Student: The target is heat shock protein 15, with this sequence: MDTQRIDKWLWCARFFKTRSLAADAVRGGRALINGQRVKPARTLQPGDTVTVRNPPFEQELTVVALAPSRRSATQARTLYEESPASLARRESLKLQLDAQPQPLRQSEGKLSKRDRRSFEKIRRGQ
The starting minibinder is: MSEEEKIEEIIELMIEDIEDKVKEIAQLPKSEYAGLIRESLIELRDEVREDFKHRDPALGEVVFEFLKGVFMGLAKKYLQ

Predicted starting complex, target first:
Amino acid sequence: MDTQRIDKWLWCARFFKTRSLAADAVRGGRALINGQRVKPARTLQPGDTVTVRNPPFEQELTVVALAPSRRSATQARTLYEESPASLARRESLKLQLDAQPQPLRQSEGKLSKRDRRSFEKIRRGQ
Amino acid sequence: MSEEEKIEEIIELMIEDIEDKVKEIAQLPKSEYAGLIRESLIELRDEVREDFKHRDPALGEVVFEFLKGVFMGLAKKYLQ
């Protein structure tokens, strides 16, 4: 096997849970080959660079090998190498996000019970 | 692309992936076939359920039964 569709390769490498999600990501420009947007059927080969955007994270990968089917997570990691710079940027961003306050997650969304009371107070002009 | 066309594309890709998986299993010792088939069907079910959980979970179960039939038919053909 000399080449493989990017959507299948991404799924085999376990960047996406399903084949359909991988194809959607490629179609939506969230996976690039050598910096260029491509169609899901576009083939890649060992040595190609793949960029995967899973906001807020981005990974820059070199294709090491191809796989005829999706295998274990350990085997999937043998298919690529992430650039050291890409890994460092992603880890720095993760630390940044973990340090963020978590003020609105528990009350985020529409009208929680507490938010409803606050809204009603404002509406009454008090 | 219509939602029906997207579903048809997903099914066609999964059929191709199933064939590739069965052919890969065929290259392994026969003693591993039963376990690998079981694992593959579990993963297939999980994948179909993930794809259909926000679309139509009931349709997902129908699609899984169809794809399971495809898997078992190919297994009968290639894993003798």
């Amino acid at each position: 096997m000399d080449t493989q569709r990017i959507d299948k390769w991404l799924w085999c490498a376990r960047f996406f849970k399903t084949r359909s999600l991988a194809a959607d990501a490629v179609r939506g420009g969230r996976a690039l080959i050598n910096g260029q947007r491509v169609k899901p059927a576009r083939t890649l080969q060992p040595g190609d660079t793949v960029t995967v955007r899973n906001p807020p994270f981005e990974q820059e990968l070199t294709v090491v090998a191809l796989a005829p089917s999706r295998r274990s997570a350990t085997q999937a990691r043998t298919l690529y190498e992430e650039s050291p710079a890409s890994l460092a940027r992603r880890e720095s961003l993760k630390l940044q996000l973990d340090a963020q306050p978590q003020p609105l997650r528990q009350s985020e969304g529409k009208l929680s019970k507490r938010d409803r009371r606050s809204f009603e107070k404002i509406r009454r002009g008090q | 692309m219509s939602e029906e066309e997207k579903i048809e594309e997903i099914i066609e890709l999964m059929i191709e992936d199933i064939e590739d998986k069965v052919k890969e299993i065929a290259q392994l010792p026969k003693s591993e076939y039963a376990g690998l088939i079981r694992e593959s069907l579990i993963e297939l079910r999980d994948e179909v359920r993930e794809d259909f959980k926000h679309r139509d979970p009931a349709l997902g179960e129908v699609v899984f039964e169809f794809l399971k039939g495809v898997f078992m038919g190919l297994a009968k053909k290639y894993l003798q």
Where do they meet?

Tutor: At a largely basic site. The target's helices supply D7, K8, W11, R19, S20, L21, A23, D24 and R27, and its loops supply R5, R14, K17, T18 and P68 through R71. The binder docks with helices 1 and 2. All structures and effects on binding here are computed, not measured. Each candidate is compared with the template, the best design so far.

Student: Binder E47, in helix 2, rests against target W11 and T18 and hydrogen-bonds to the R19 backbone. Is the predicted effect of E47D on affinity positive, negative, or null?

Tutor: Negative. Only the contact with target T18 survives, probably because aspartate is a methylene shorter.

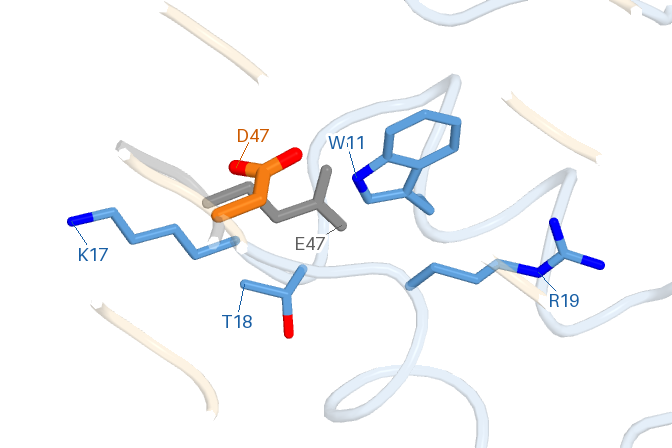
E47D near target W11, T18 and R19, with the old side chain gray, the new one orange and target residues blue. The close-ups each come from a single predicted structure, whose polar contacts are dashed; only those that persist from model to model count as bonds in the text.

Student: Binder D51, also in helix 2, touches and hydrogen-bonds to target T18. Rate D51E as positive, negative, or null for predicted affinity.

Tutor: Negative, most likely. Glutamate reaches target S20 and the R19 backbone but loses the T18 hydrogen bond, while binder E47 lets go of target T18 and R19. The extra length seems to upset neighbouring contacts.

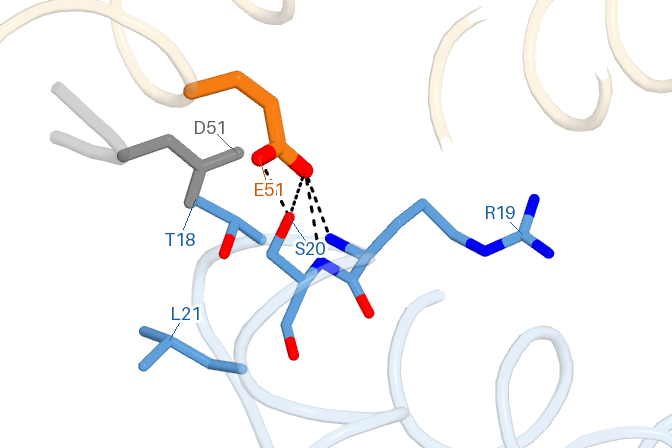
D51E near target T18, R19 and S20.

Student: In helix 1, binder D20 forms a salt bridge with target K8. Is modelled binding gained or reduced with D20Y?

Tutor: Sharply reduced. No reliable docking emerges; a bulky, uncharged ring may fit poorly beside that lysine.

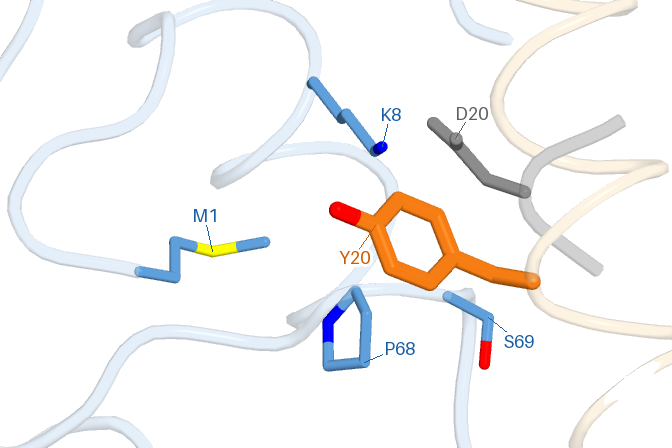
D20Y near target K8, P68 and S69.

Student: Binder E9, in helix 1, only grazes target R27. Should the E9W variant bind less or more avidly than the template?

Tutor: Less avidly, by prediction. Tryptophan settles against target S20 and A23, but the binder shifts, suggesting that the ring fits only at the expense of the original arrangement.

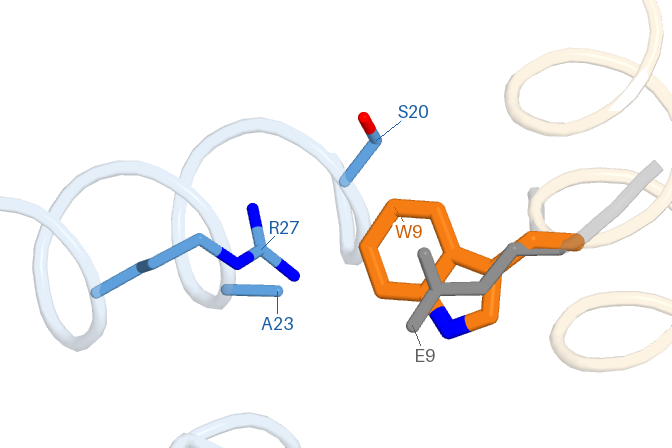
E9W near target S20, A23 and R27.

Student: Back to binder D51 and its hydrogen bond to target T18. Is the predicted effect of D51H positive, negative, or null?

Tutor: Strongly negative, with no dependable pose. Both larger replacements fare worse, so this spot appears to suit a short acid.

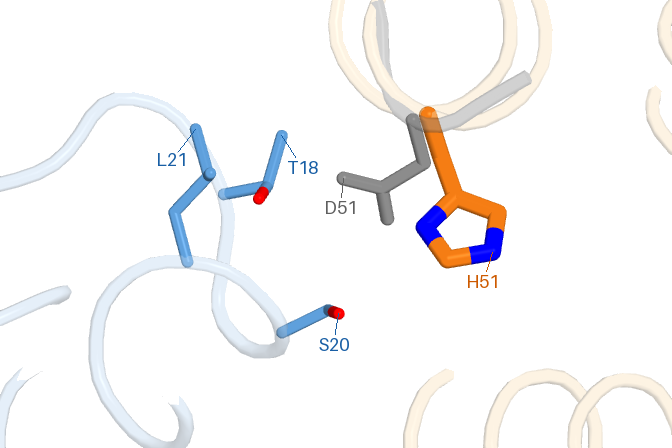
D51H near target T18, S20 and L21.

Student: Binder E24, in helix 1, hydrogen-bonds to target S69 and pairs with R71. How would you rate E24K for predicted affinity?

Tutor: Very negative, most likely. Both interactions vanish, and lysine puts a positive charge beside target R71, which probably repels it. Elsewhere, binder I10 leaves target S20, while binder K6 engages target S20 and D24.

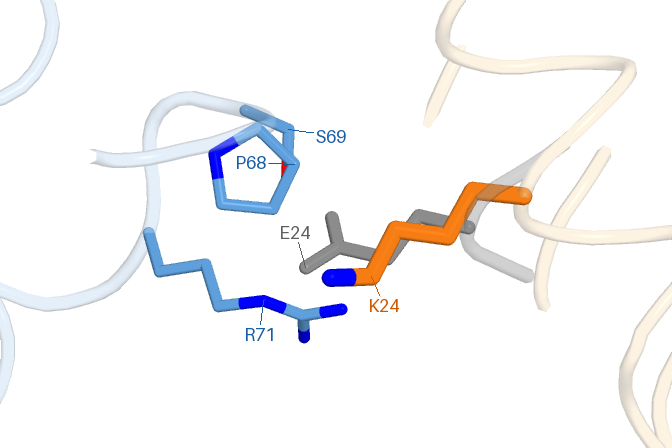
E24K near target P68, S69 and R71.

Student: Binder D17, in helix 1, bridges target K8 and R19 and lies against W11. Is computed binding gained or reduced with D17K?

Tutor: Greatly reduced, and the docking becomes uncertain. Lysine would presumably turn attraction to those basic residues into repulsion.

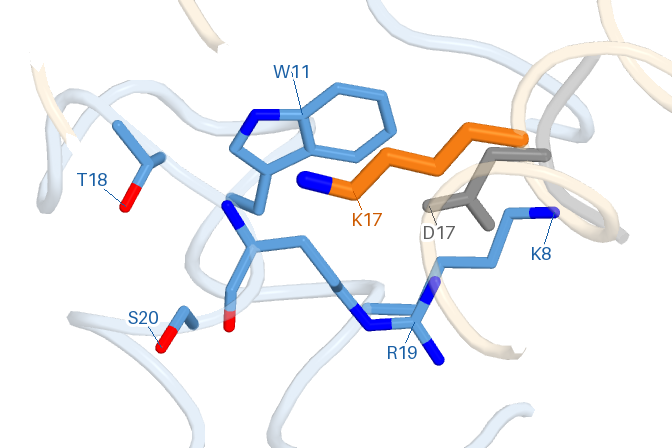
D17K laid onto the earlier design's pose, near target K8, W11 and R19.

Student: Binder L13, in helix 1, leans on target R5 and R19. Is the L13F variant expected to bind less or more avidly?

Tutor: Far more avidly, in the prediction, so it becomes the template. Phenylalanine leaves target R5 and lies across R19, S20 and A23, where its broad ring plausibly covers the helix better. Binder I10 leaves target S20, and binder K6 engages target S20 and D24, close to R27. That rearrangement also accompanies E24K, so alone it doesn't guarantee a gain.

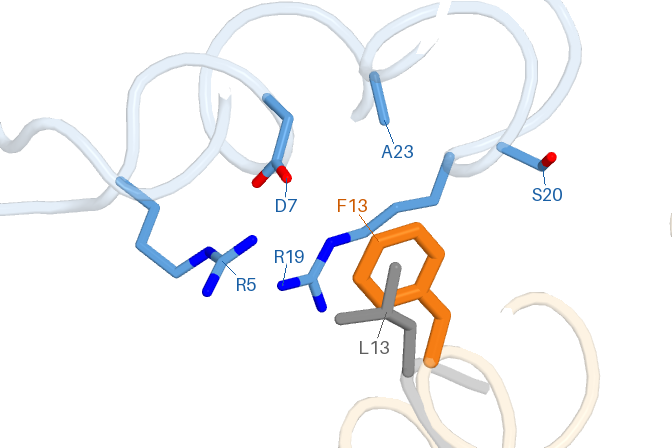
L13F near target R5, R19, S20 and A23.

Student: Binder V22, in helix 1, has no lasting target contact. Is the predicted effect of V22I positive, negative, or null?

Tutor: Strongly negative, with no trustworthy pose. The contacts don't explain it, though the added methyl might disturb the binder's own packing.

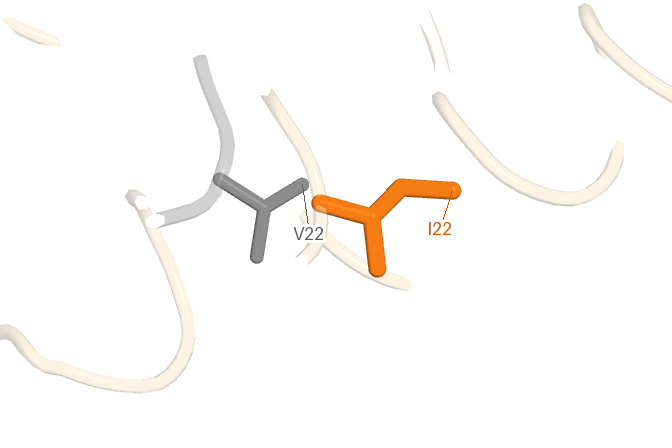
V22I laid onto the earlier design's pose, with no target residue close enough to draw.

Student: Binder K21, in helix 1, hydrogen-bonds to target S69. Rate K21E for predicted affinity.

Tutor: Very negative, most likely; the complex has no convincing arrangement. Even on a basic target, an acid can be unwelcome. This one might repel binder D17 and E24, each about a helical turn away.

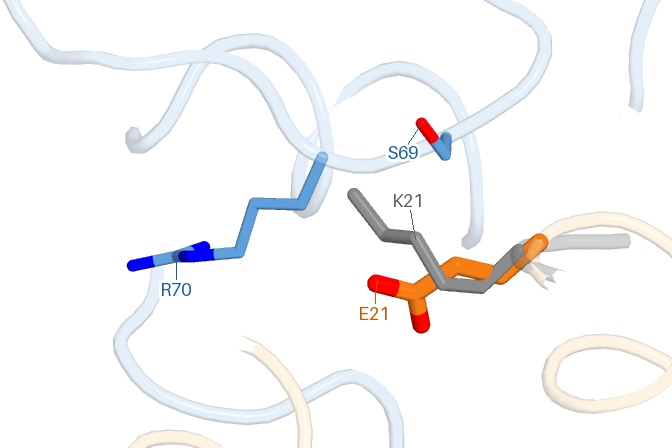
K21E laid onto the earlier design's pose, near target S69 and R70.

Student: Binder Y33, in helix 2, makes no steady contact with the target. Is modelled binding gained or reduced with Y33R?

Tutor: Gained, and the template now carries L13F+Y33R. Arginine makes no steady contact either, so the interface offers no explanation.

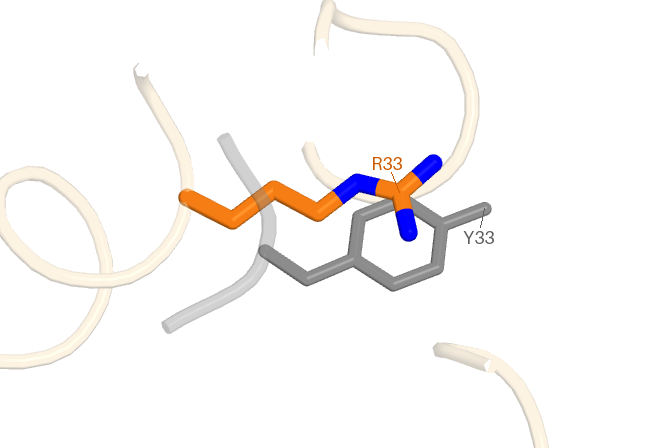
Y33R, with no target residue close enough to draw.

Student: Binder E24 still holds target S69 and R71. Should the E24H variant bind less or more avidly than the template?

Tutor: Much less avidly, by prediction, and without a settled pose. Mostly neutral histidine fares badly, as lysine does, which suggests that the acid itself matters.

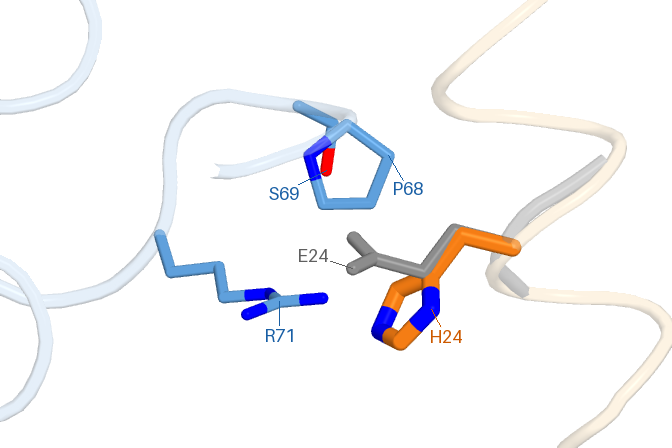
E24H laid onto the earlier design's pose, near target P68, S69 and R71.

Student: Binder D20 still pairs with target K8. Is the predicted effect of D20E positive, negative, or null?

Tutor: Essentially null, so the template stays. Glutamate only brushes target K8 and P68, and binder K21 loses its bond to target S69. The salt bridge thus looks dispensable; tyrosine's trouble may be its bulk or its lack of charge.

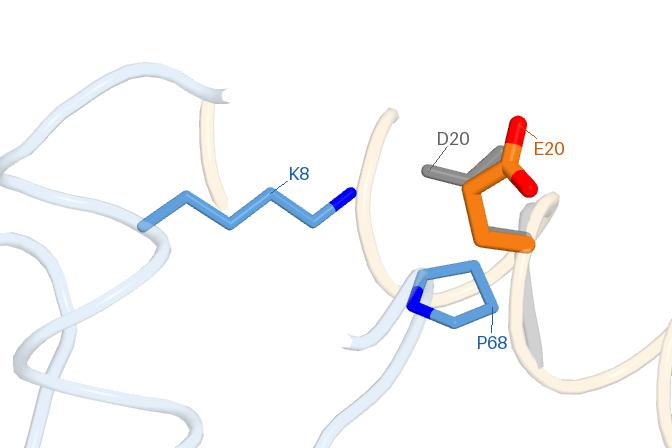
D20E near target K8 and P68, with the old binder laid onto the new pose.

Student: In this template, binder K21 hydrogen-bonds to target S69 and the R70 backbone. How does K21A rate for predicted affinity?

Tutor: Null, most likely, and it isn't kept. Alanine scarcely reaches target S69, while binder E24 picks up target P68. Since those hydrogen bonds can go, K21E probably suffers from the charge it introduces.

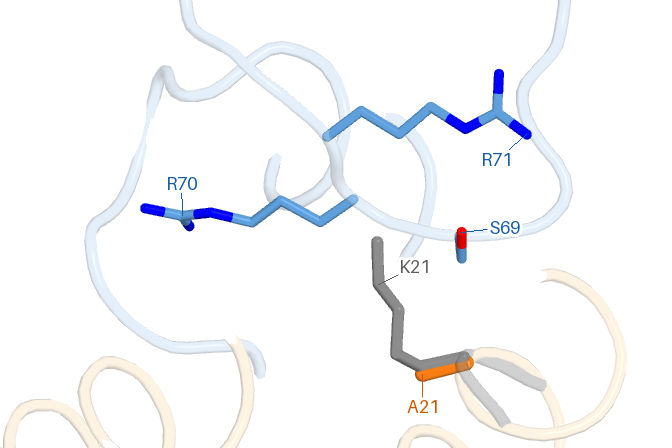
K21A near target S69, R70 and R71.

Student: Binder L28 sits in a loop, with no persistent target contact. Is computed binding gained or reduced with L28V?

Tutor: Neither; it's about unchanged, and leucine stays. Valine also remains clear of the target.

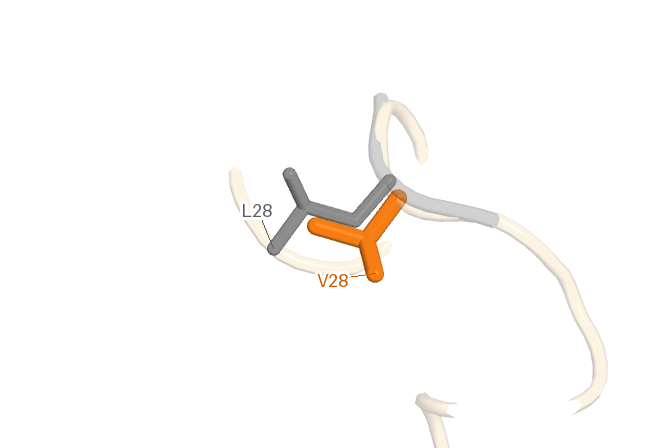
L28V, with no target residue close enough to draw.

Student: Binder E47 now hydrogen-bonds to target W11 and rests against W11 and T18. On this template, should the E47D variant bind less or more avidly?

Tutor: About equally avidly, by prediction, so glutamate stays. Aspartate again keeps only target T18, and binder E43 loses its salt bridge to target R14. The same change hurts the starting design, perhaps because there it costs a bond to the target R19 backbone, which this template's E47 doesn't make.

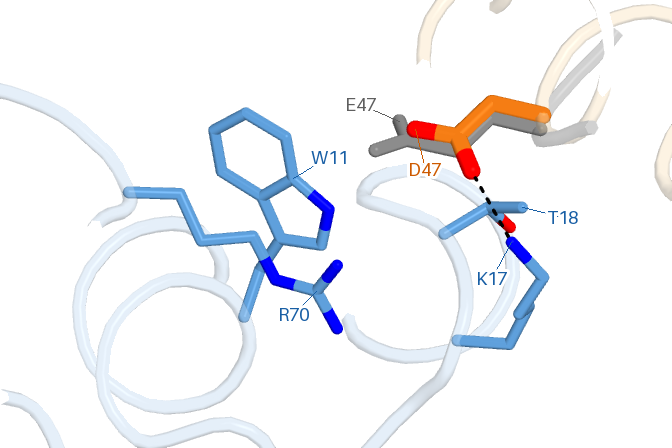
E47D near target W11, K17 and T18.

Student: Which design comes out best overall?

Tutor: L13F+Y33R, predicted to bind far better than the start, with a confidently modelled interface. Its sequence is: MSEEEKIEEIIEFMIEDIEDKVKEIAQLPKSERAGLIRESLIELRDEVREDFKHRDPALGEVVFEFLKGVFMGLAKKYLQ

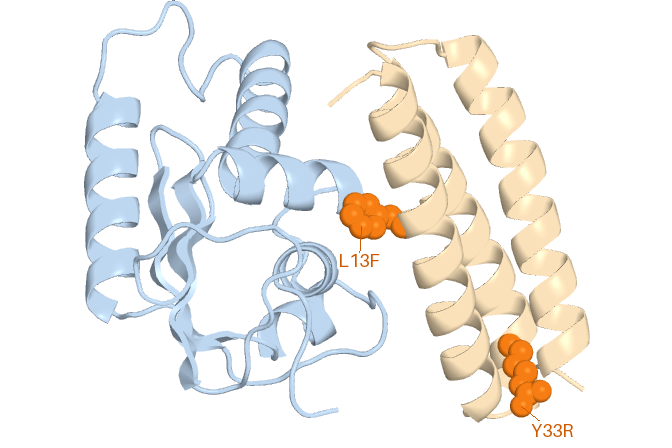
The final complex, with the target pale blue, the binder pale orange and the changed side chains as orange spheres.

Student: What does this target want from a binder?

Tutor: The predictions favor well-placed acids and an aromatic ring. On binder helix 1, they favor D17 between target K8 and R19, E24 facing target S69 and R71, and F13 across target R19, S20 and A23. On helix 2, they favor the short D51 at target T18, with E47 the safer choice beside target W11. Binder position 20 accepts either acid, and 21 accepts lysine or alanine. Away from the interface, they prefer binder R33 and V22, for unclear reasons.

They disfavor lysine at binder position 17, lysine or histidine at 24, glutamate at 21, large rings at 9 and 20, and bigger side chains at 51.